A binder for this site on the DUF6265 domain-containing protein from Pseudomonadota faces a mixed chemical problem. Nonpolar side chains lie among acidic and basic ones across several strands and loops, so covering the greasy patches also means accommodating the charges beside them. All structures and outcomes here are model predictions, not experimental results.

The target sequence: MGLAGWIIAMALQAGALPSLPAPPSLPCWIEGRWVSEEAEGKWTEENWTGCRAQTMLGTGRGGRADAVTSYEFMRIARNENGDLMFYGSPFGNPAAAFRAVRAGPAEVVFVNPNHTYPQRIRYWMEDGMLLAEASMIDGSKPQAWRYKRVAVK

The starting binder, a 123-residue nanobody: EVQLLESGGGEVQPGGSLRLSCAASGFTSSDPTMSWYRQAPGKQREWVSTIIFKDVTYYAESVKGRFTISRDNAKNTLYLQMSSLRAEDTAVYYCAKRVRDRSGGKITVEFYWGQGTLVTVKP

Predicted complex (target, then binder):
């Protein structure tokens, strides 16, 4: 009797199947225009649409003084298996995909342990500020941003 | 005032098992990341395993399937269960805790290290 026989038998114990956890919610709290506090002329911003059709679209850009030095297209959506995903396309390059391992009302963590850098992306809220961090999987080589929401005129 | 204290190292035969512990105290940070590293004689310190929160775990390829990282938040203790030990696993094993600190509007990250516990796998 192979392992497959055991798995099938357990699944067919019918009305006692454990309930599946609810799918993680999209981090709709990221919606808005977010600008960093500037230091030494450096600035970074992110813009995110709200949640619609299980999708959020985002853009990021960074610069120094009057020059844009980086930009990125982003989306948060579900893949075909229903996993919550972050897709990042720095400079419009083909997207790198990161799967959510935590999604809560004020925090989300996405990982891709096979990516060169980053391997971990975290967004969370503190004191009305949006924080973002990219790092290796163990949290080393961190890069972090602290954003305040900007009113749209 | 913060402290990480490893224990559980020792000598073991090839194929044997050991369980390392790391007691953490004095930390006020809620950063969810803890890790194990090791340093063999004459080599650089290398990453072994990371746990994020209580249940998101990652392993170096060299230990995957043989080592299991876990934590007990009530005891503030990190564990590494090692099995199928090989001579190449001989090293001083270090517990590390990541701490995010925010000072003056700037976010910084520091790693705190224990003093290590020696694991020796003998022929």
């Amino acid at each position: 009797m192979g392992l497959a026989g055991w798995i099938i038998a357990m699944a067919l114990q019918a009305g006692a199947l454990p309930s599946l956890p609810a799918p993680p919610s999209l981090p709709c709290w990221i919606e808005g225009r977010w600008v960093s506090e500037e230091a030494e002329g450096k600035w970074t911003e992110e813009n995110w649409t709200g949640c619609r059709a299980q999708t959020m679209l985002g853009t990021g850009r960074g610069g120094r003084a009057d020059a844009v030095t980086s930009y990125e297209f982003m989306r948060i959506a579900r893949n075909e298996n229903g996993d919550l995903m972050f897709y990042g396309s720095p400079f419009g390059n083909p997207a790198a995909a990161f799967r959510a391992v935590r999604a809560g009302p004020a925090e989300v963590v996405f990982v891709n342990p096979n990516h060169t850098y980053p391997q971990r992306i975290r967004y969370w809220m503190e004191d009305g500020m949006l924080l973002a961090e990219a790092s290796m999987i163990d949290g080393s080589k961190p890069q972090a941003w602290r954003y305040k929401r900007v009113a749209v005129k | 005032e913060v402290q990480l204290l490893e224990s559980g190292g020792g000598e073991v035969q090839p194929g044997g098992s050991l369980r390392l512990s790391c007691a953490a105290s004095g930390f006020t940070s809620s950063d969810p990341t803890m890790s194990w590293y090791r340093q063999a004689p004459g080599k650089q310190r290398e990453w072994v395993s990371t746990i994020i929160f209580k249940d998101v775990t990652y392993y170096a390829e060299s230990v995957k399937g043989r080592f299991t990282i876990s934590r007990d938040n009530a005891k503030n203790t990190l564990y590494l269960q090692m099995s199928s030990l090989r001579a190449e696993d001989t090293a001083v094993y270090y517990c590390a805790k990541r701490v995010r600190d925010r000072s003056g509007g700037k976010i910084t990250v520091e790693f705190y290290w224990g003093q290590g516990t020696l694991v020796t796998v003998k022929p």

Numbering is sequential along each chain and follows no antibody scheme. The start serves as the running best until a variant outranks it.

In round 1, the T50I/F111R variant is predicted to bind far less tightly than the running best. Binder T50, in CDR2, rests against target D138, while F111, in CDR3, covers target G139 and S140. The variant has no reliable placement, so its contacts are unknown. Removing a hydroxyl beside an aspartate or replacing a ring with a charge could each disturb the fit to this loop.

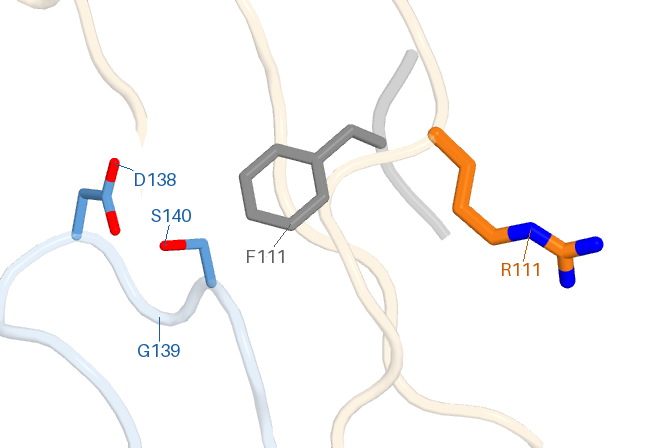
F111R is laid onto the earlier design's pose near target D138, G139 and S140, with the old side chain gray, the new one orange and target residues blue. The close-ups each come from a single predicted structure, whose polar contacts are dashed; only those that persist from model to model count as bonds in the text.

What Y58L does in round 2 is reduce predicted binding. The CDR2 tyrosine spans target V111, P113 and I137, whereas leucine reaches only I137. This nonpolar patch seems to need the breadth of a ring, and Y58 stays.

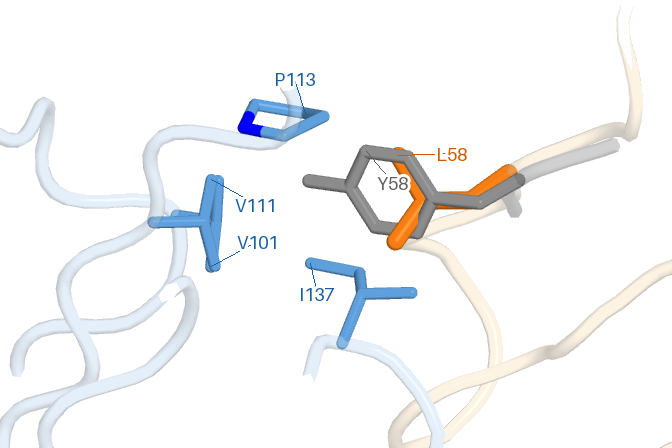
Y58L is shown with target V101, V111, P113 and I137.

The effect of F53E/F111L on modelled binding in round 3 is strongly detrimental. Binder F53, in CDR2, lies against target R102, E107 and V109, and the variant cannot be positioned with confidence. Glutamate may be repelled by target E107, and leucine may cover target G139 and S140 poorly, but their effects cannot be separated.

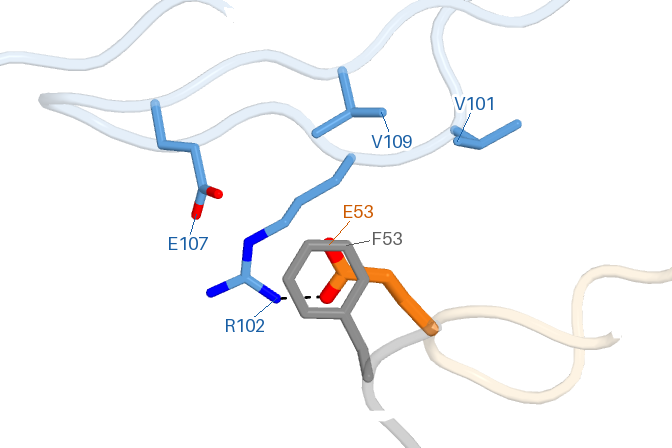
F53E is shown with target V101, R102, E107 and V109.

In round 4, the predicted consequence of D55Q/R100H is greatly weakened binding. Binder D55, in CDR2, only grazes target R102, while R100, in CDR3, leans on target W124 near the like charge of R122. Losing an acid near an arginine might matter, or histidine might fit badly, but no dependable pose emerges to settle the question.

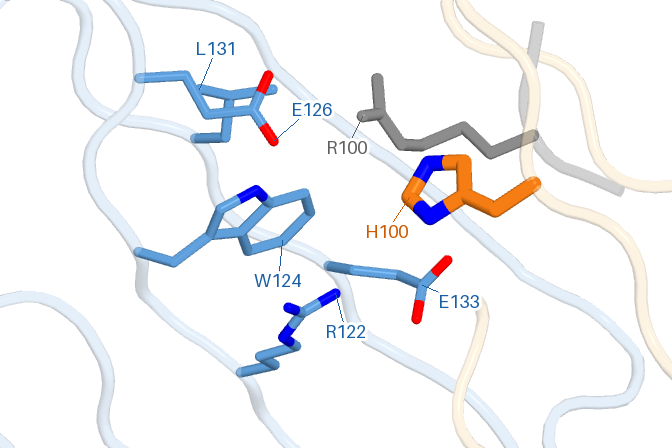
R100H is shown with target R122, W124, E126, L131 and E133.

Computed binding by the R98Y variant in round 5 trails far behind that of the running best. This CDR3 arginine forms a salt bridge with target E133, touches G139 and hydrogen bonds to its backbone, despite the nearby positive charge of target R120. With tyrosine, no convincing complex forms in the model. Since the change stands alone, the loss of those interactions is the likely cause, although the rigid ring may also crowd the site.

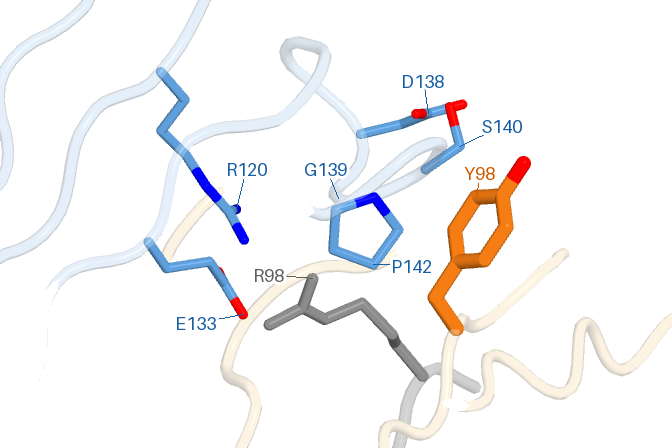
R98Y is shown with target R120, E133, D138, G139, S140 and P142.

In round 6, the I52L/R100T variant is predicted to bind more tightly than the running best. Leucine in CDR2 lies against target R120, as isoleucine does. Threonine makes no lasting contact, giving up target W124 but escaping the like charge of R122, and binder R102 gains packing against target E126. Relief of repulsion is plausible, though neither change is tested alone. Both carry forward.

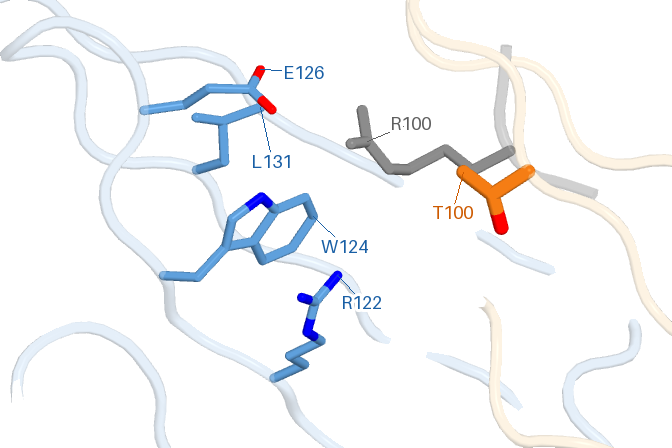
R100T is shown with target R122, W124, E126 and L131.

What E110Y does in round 7 is leave predicted binding about as it is. Neither side chain at this CDR3 position engages the target consistently, which probably explains why so large a chemical difference matters so little. E110 stays.

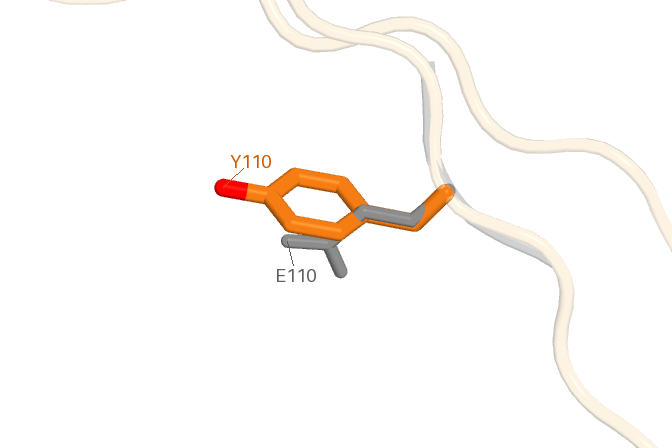
E110Y is shown with no target residue close enough to draw.

The effect of L52R/R98G on computed binding in round 8 is severely unfavorable, and the variant's placement is uncertain. Glycine cannot supply the salt bridge from binder R98 to target E133, and arginine at binder position 52 would put a positive charge where leucine meets target R120. The result agrees with round 5, though either change could contribute.

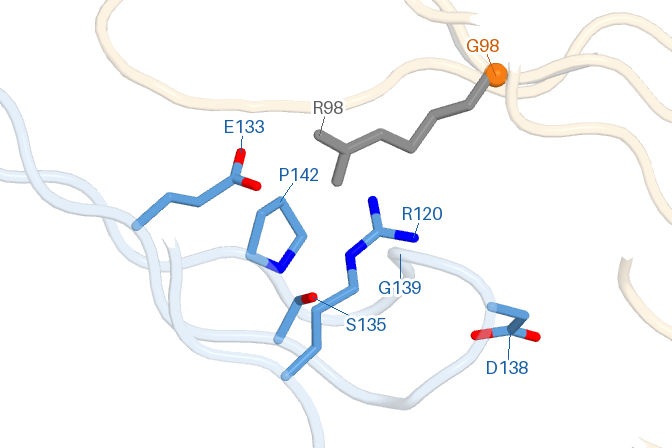
R98G is laid onto the earlier design's pose near target R120, E133, S135, D138, G139 and P142.

In round 9, the expected consequence of V56F is roughly preserved binding. Both valine and phenylalanine at this CDR2 position sit against target V101, while neighboring binder Y58 loses its contact with target V111. The ring appears to fit without offering a net gain, and it is not kept.

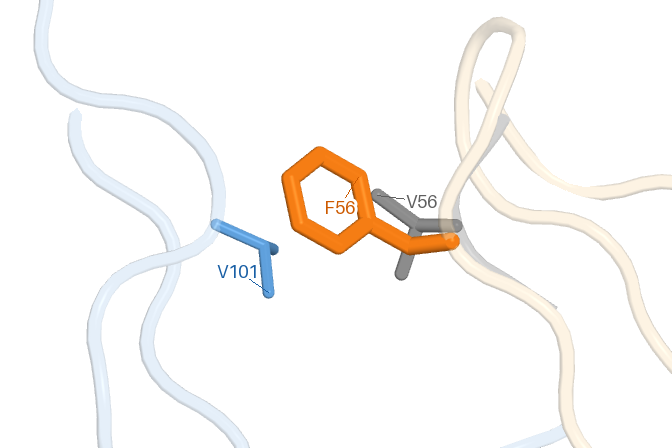
V56F is shown with target V101.

Predicted binding by the S35R variant in round 10 falls far below that of the running best. The small CDR1 serine just brushes target D138, and the variant finds no trustworthy pose. An arginine near an aspartate sounds attractive, but binder T33, Y37, W47 and T50 already surround that acid, probably leaving too little room.

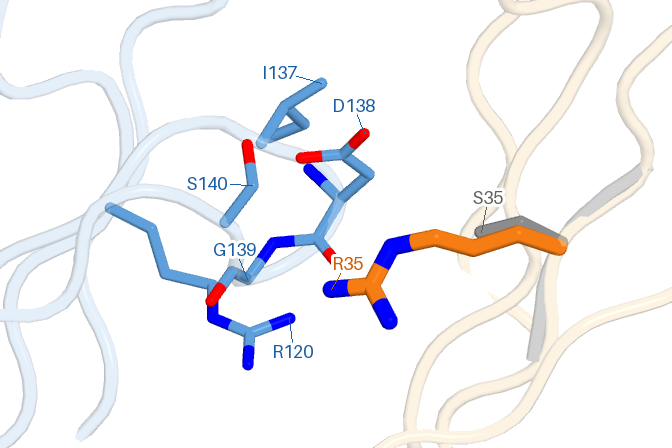
S35R is laid onto the earlier design's pose near target R120, I137, D138, G139 and S140.

In round 11, the K54E variant is modelled as binding more tightly than the running best. Neither residue at this CDR2 position holds a steady target contact in this comparison, so contacts do not explain the gain. Reversing the charge may suit a loop that lies near target R102. E54 carries forward.

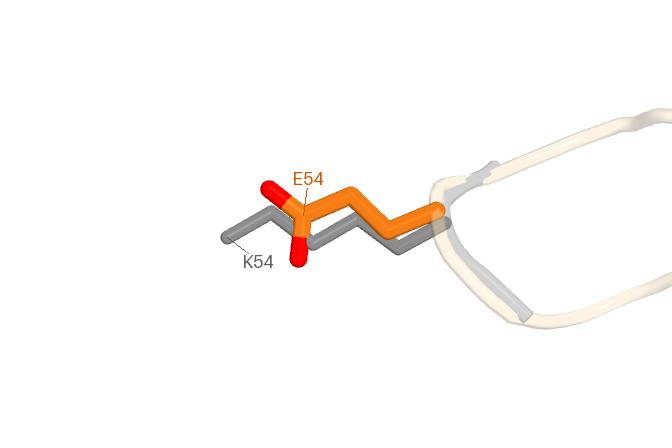
K54E is shown with no target residue close enough to draw.

What V56Y/R102T does in round 12 is boost predicted binding. Tyrosine keeps the contact with target V101. In CDR3, binder T102 replaces the arginine's salt bridge to target E126 with a hydrogen bond and still rests against that glutamate. A short, neutral side chain may suit an acid with target R146 nearby, but the tyrosine could also contribute, so the credit belongs to the pair. Both are kept.

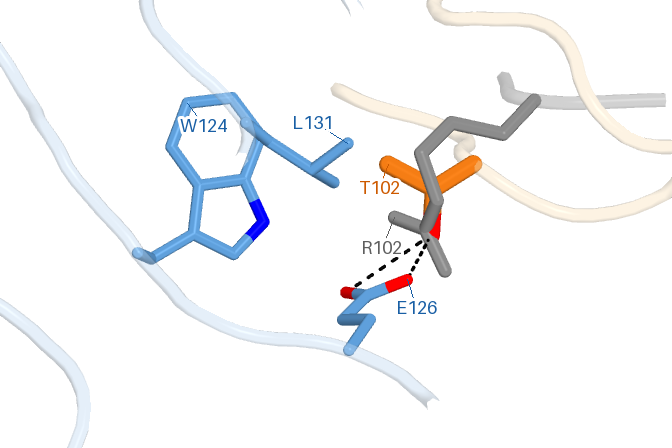
Binder R102T is shown with target W124, E126 and L131.

The effect of D31T/R98I on predicted binding in round 13 is heavily detrimental. In the running best, D31 in CDR1 forms a salt bridge with target R120, and R98 forms one with target E133. Neither replacement is charged, and the variant cannot be placed reliably. Losing R98 could be enough, as in round 5, so the worth of D31 remains unresolved.

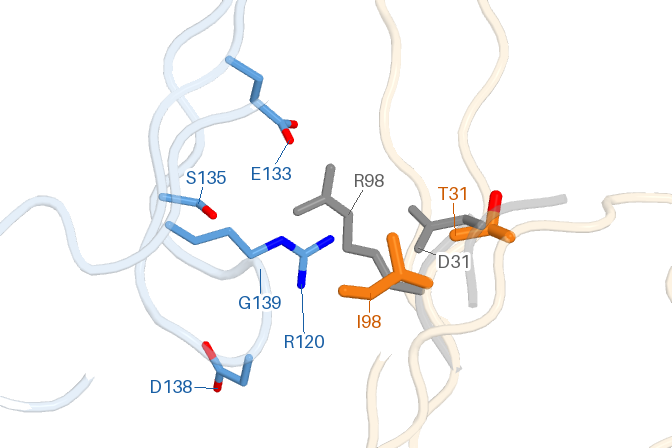
D31T/R98I is laid onto the earlier design's pose near target R120, E133, S135, D138 and G139.

In round 14, the computed consequence of K106D/I107V, both in CDR3, is essentially unchanged binding. Lysine only skims target R146, and aspartate makes no persistent contact. Isoleucine touches target W124, L131, A144 and R146, while the shorter valine retains W124 and A144. This stretch seems tolerant, though opposing effects could be cancelling. Neither change is kept.

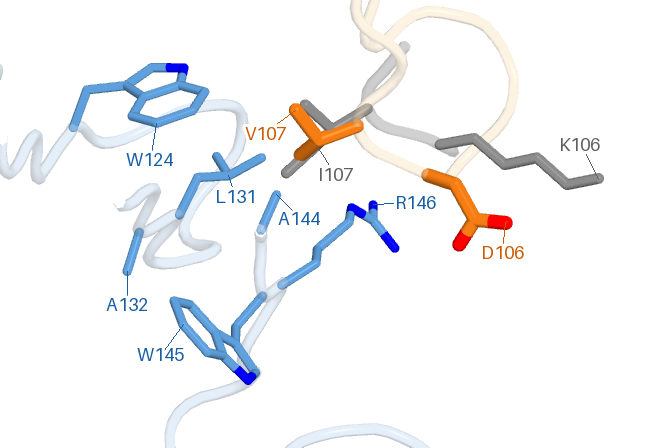
K106D/I107V is shown with target W124, L131, A132, A144, W145 and R146.

Modelled binding by the F53W/Y58F variant in round 15 resembles that of the running best. Tryptophan holds target R102 and V109 but loses V101. Binder F58 keeps target V111, P113 and I137, suggesting, alongside round 2, that the ring matters more than the hydroxyl. Elsewhere, binder T102 gains packing against target L131, while T33 loses it against target R120 and I107 against target R146. The running best stands.

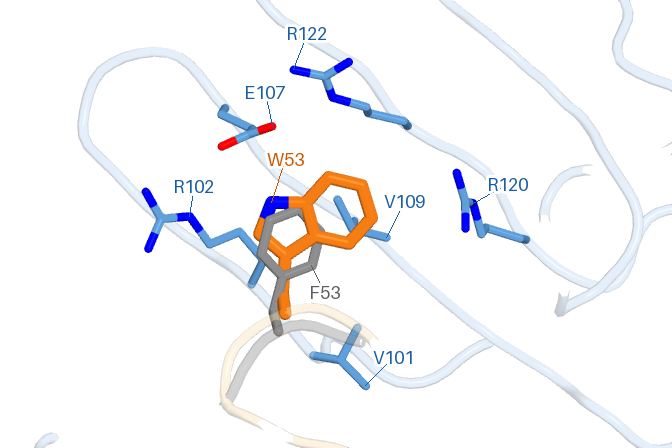
F53W is shown with target V101, R102, E107, V109, R120 and R122.

The best design overall is the round 12 variant, carrying I52L/K54E/V56Y/R100T/R102T, and it is predicted to bind far better than the start. Its confidently modelled interface includes a salt bridge from binder E54 to target R102, which supports the electrostatic reading of round 11, and a hydrogen bond from the backbone of binder G105 to target R146.

Its sequence: EVQLLESGGGEVQPGGSLRLSCAASGFTSSDPTMSWYRQAPGKQREWVSTILFEDYTYYAESVKGRFTISRDNAKNTLYLQMSSLRAEDTAVYYCAKRVTDTSGGKITVEFYWGQGTLVTVKP

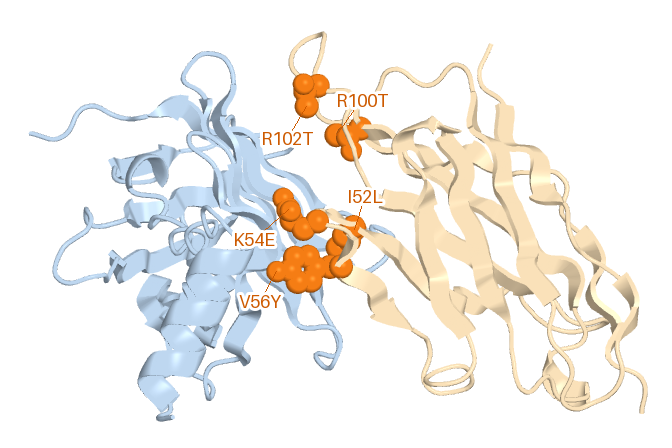
The whole final complex is shown with the target pale blue, the binder pale orange and the side chains that differ from the start as orange spheres.

For this target, the predictions most clearly favor an arginine at binder position 98, reaching target E133 and the G139 backbone, and an aromatic ring at 58, spanning target V111, P113 and I137. Binder T33, Y37, W47 and T50 enclose target D138, with a small residue at 35 beside them. The favored designs also keep rings at 53 and 111, aliphatic side chains at 52 and 107, and an acid at 31, although no single change tests these.

Around that core, the predictions prefer an acid at binder position 54 and, as parts of paired changes, leucine at 52, tyrosine at 56 and small, neutral threonines at 100 and 102. They argue against replacing R98, trading the ring at 58 for leucine or forcing a long side chain into 35, and they suggest avoiding positive charges near the target's arginines unless, like R98, they make interactions that repay the cost.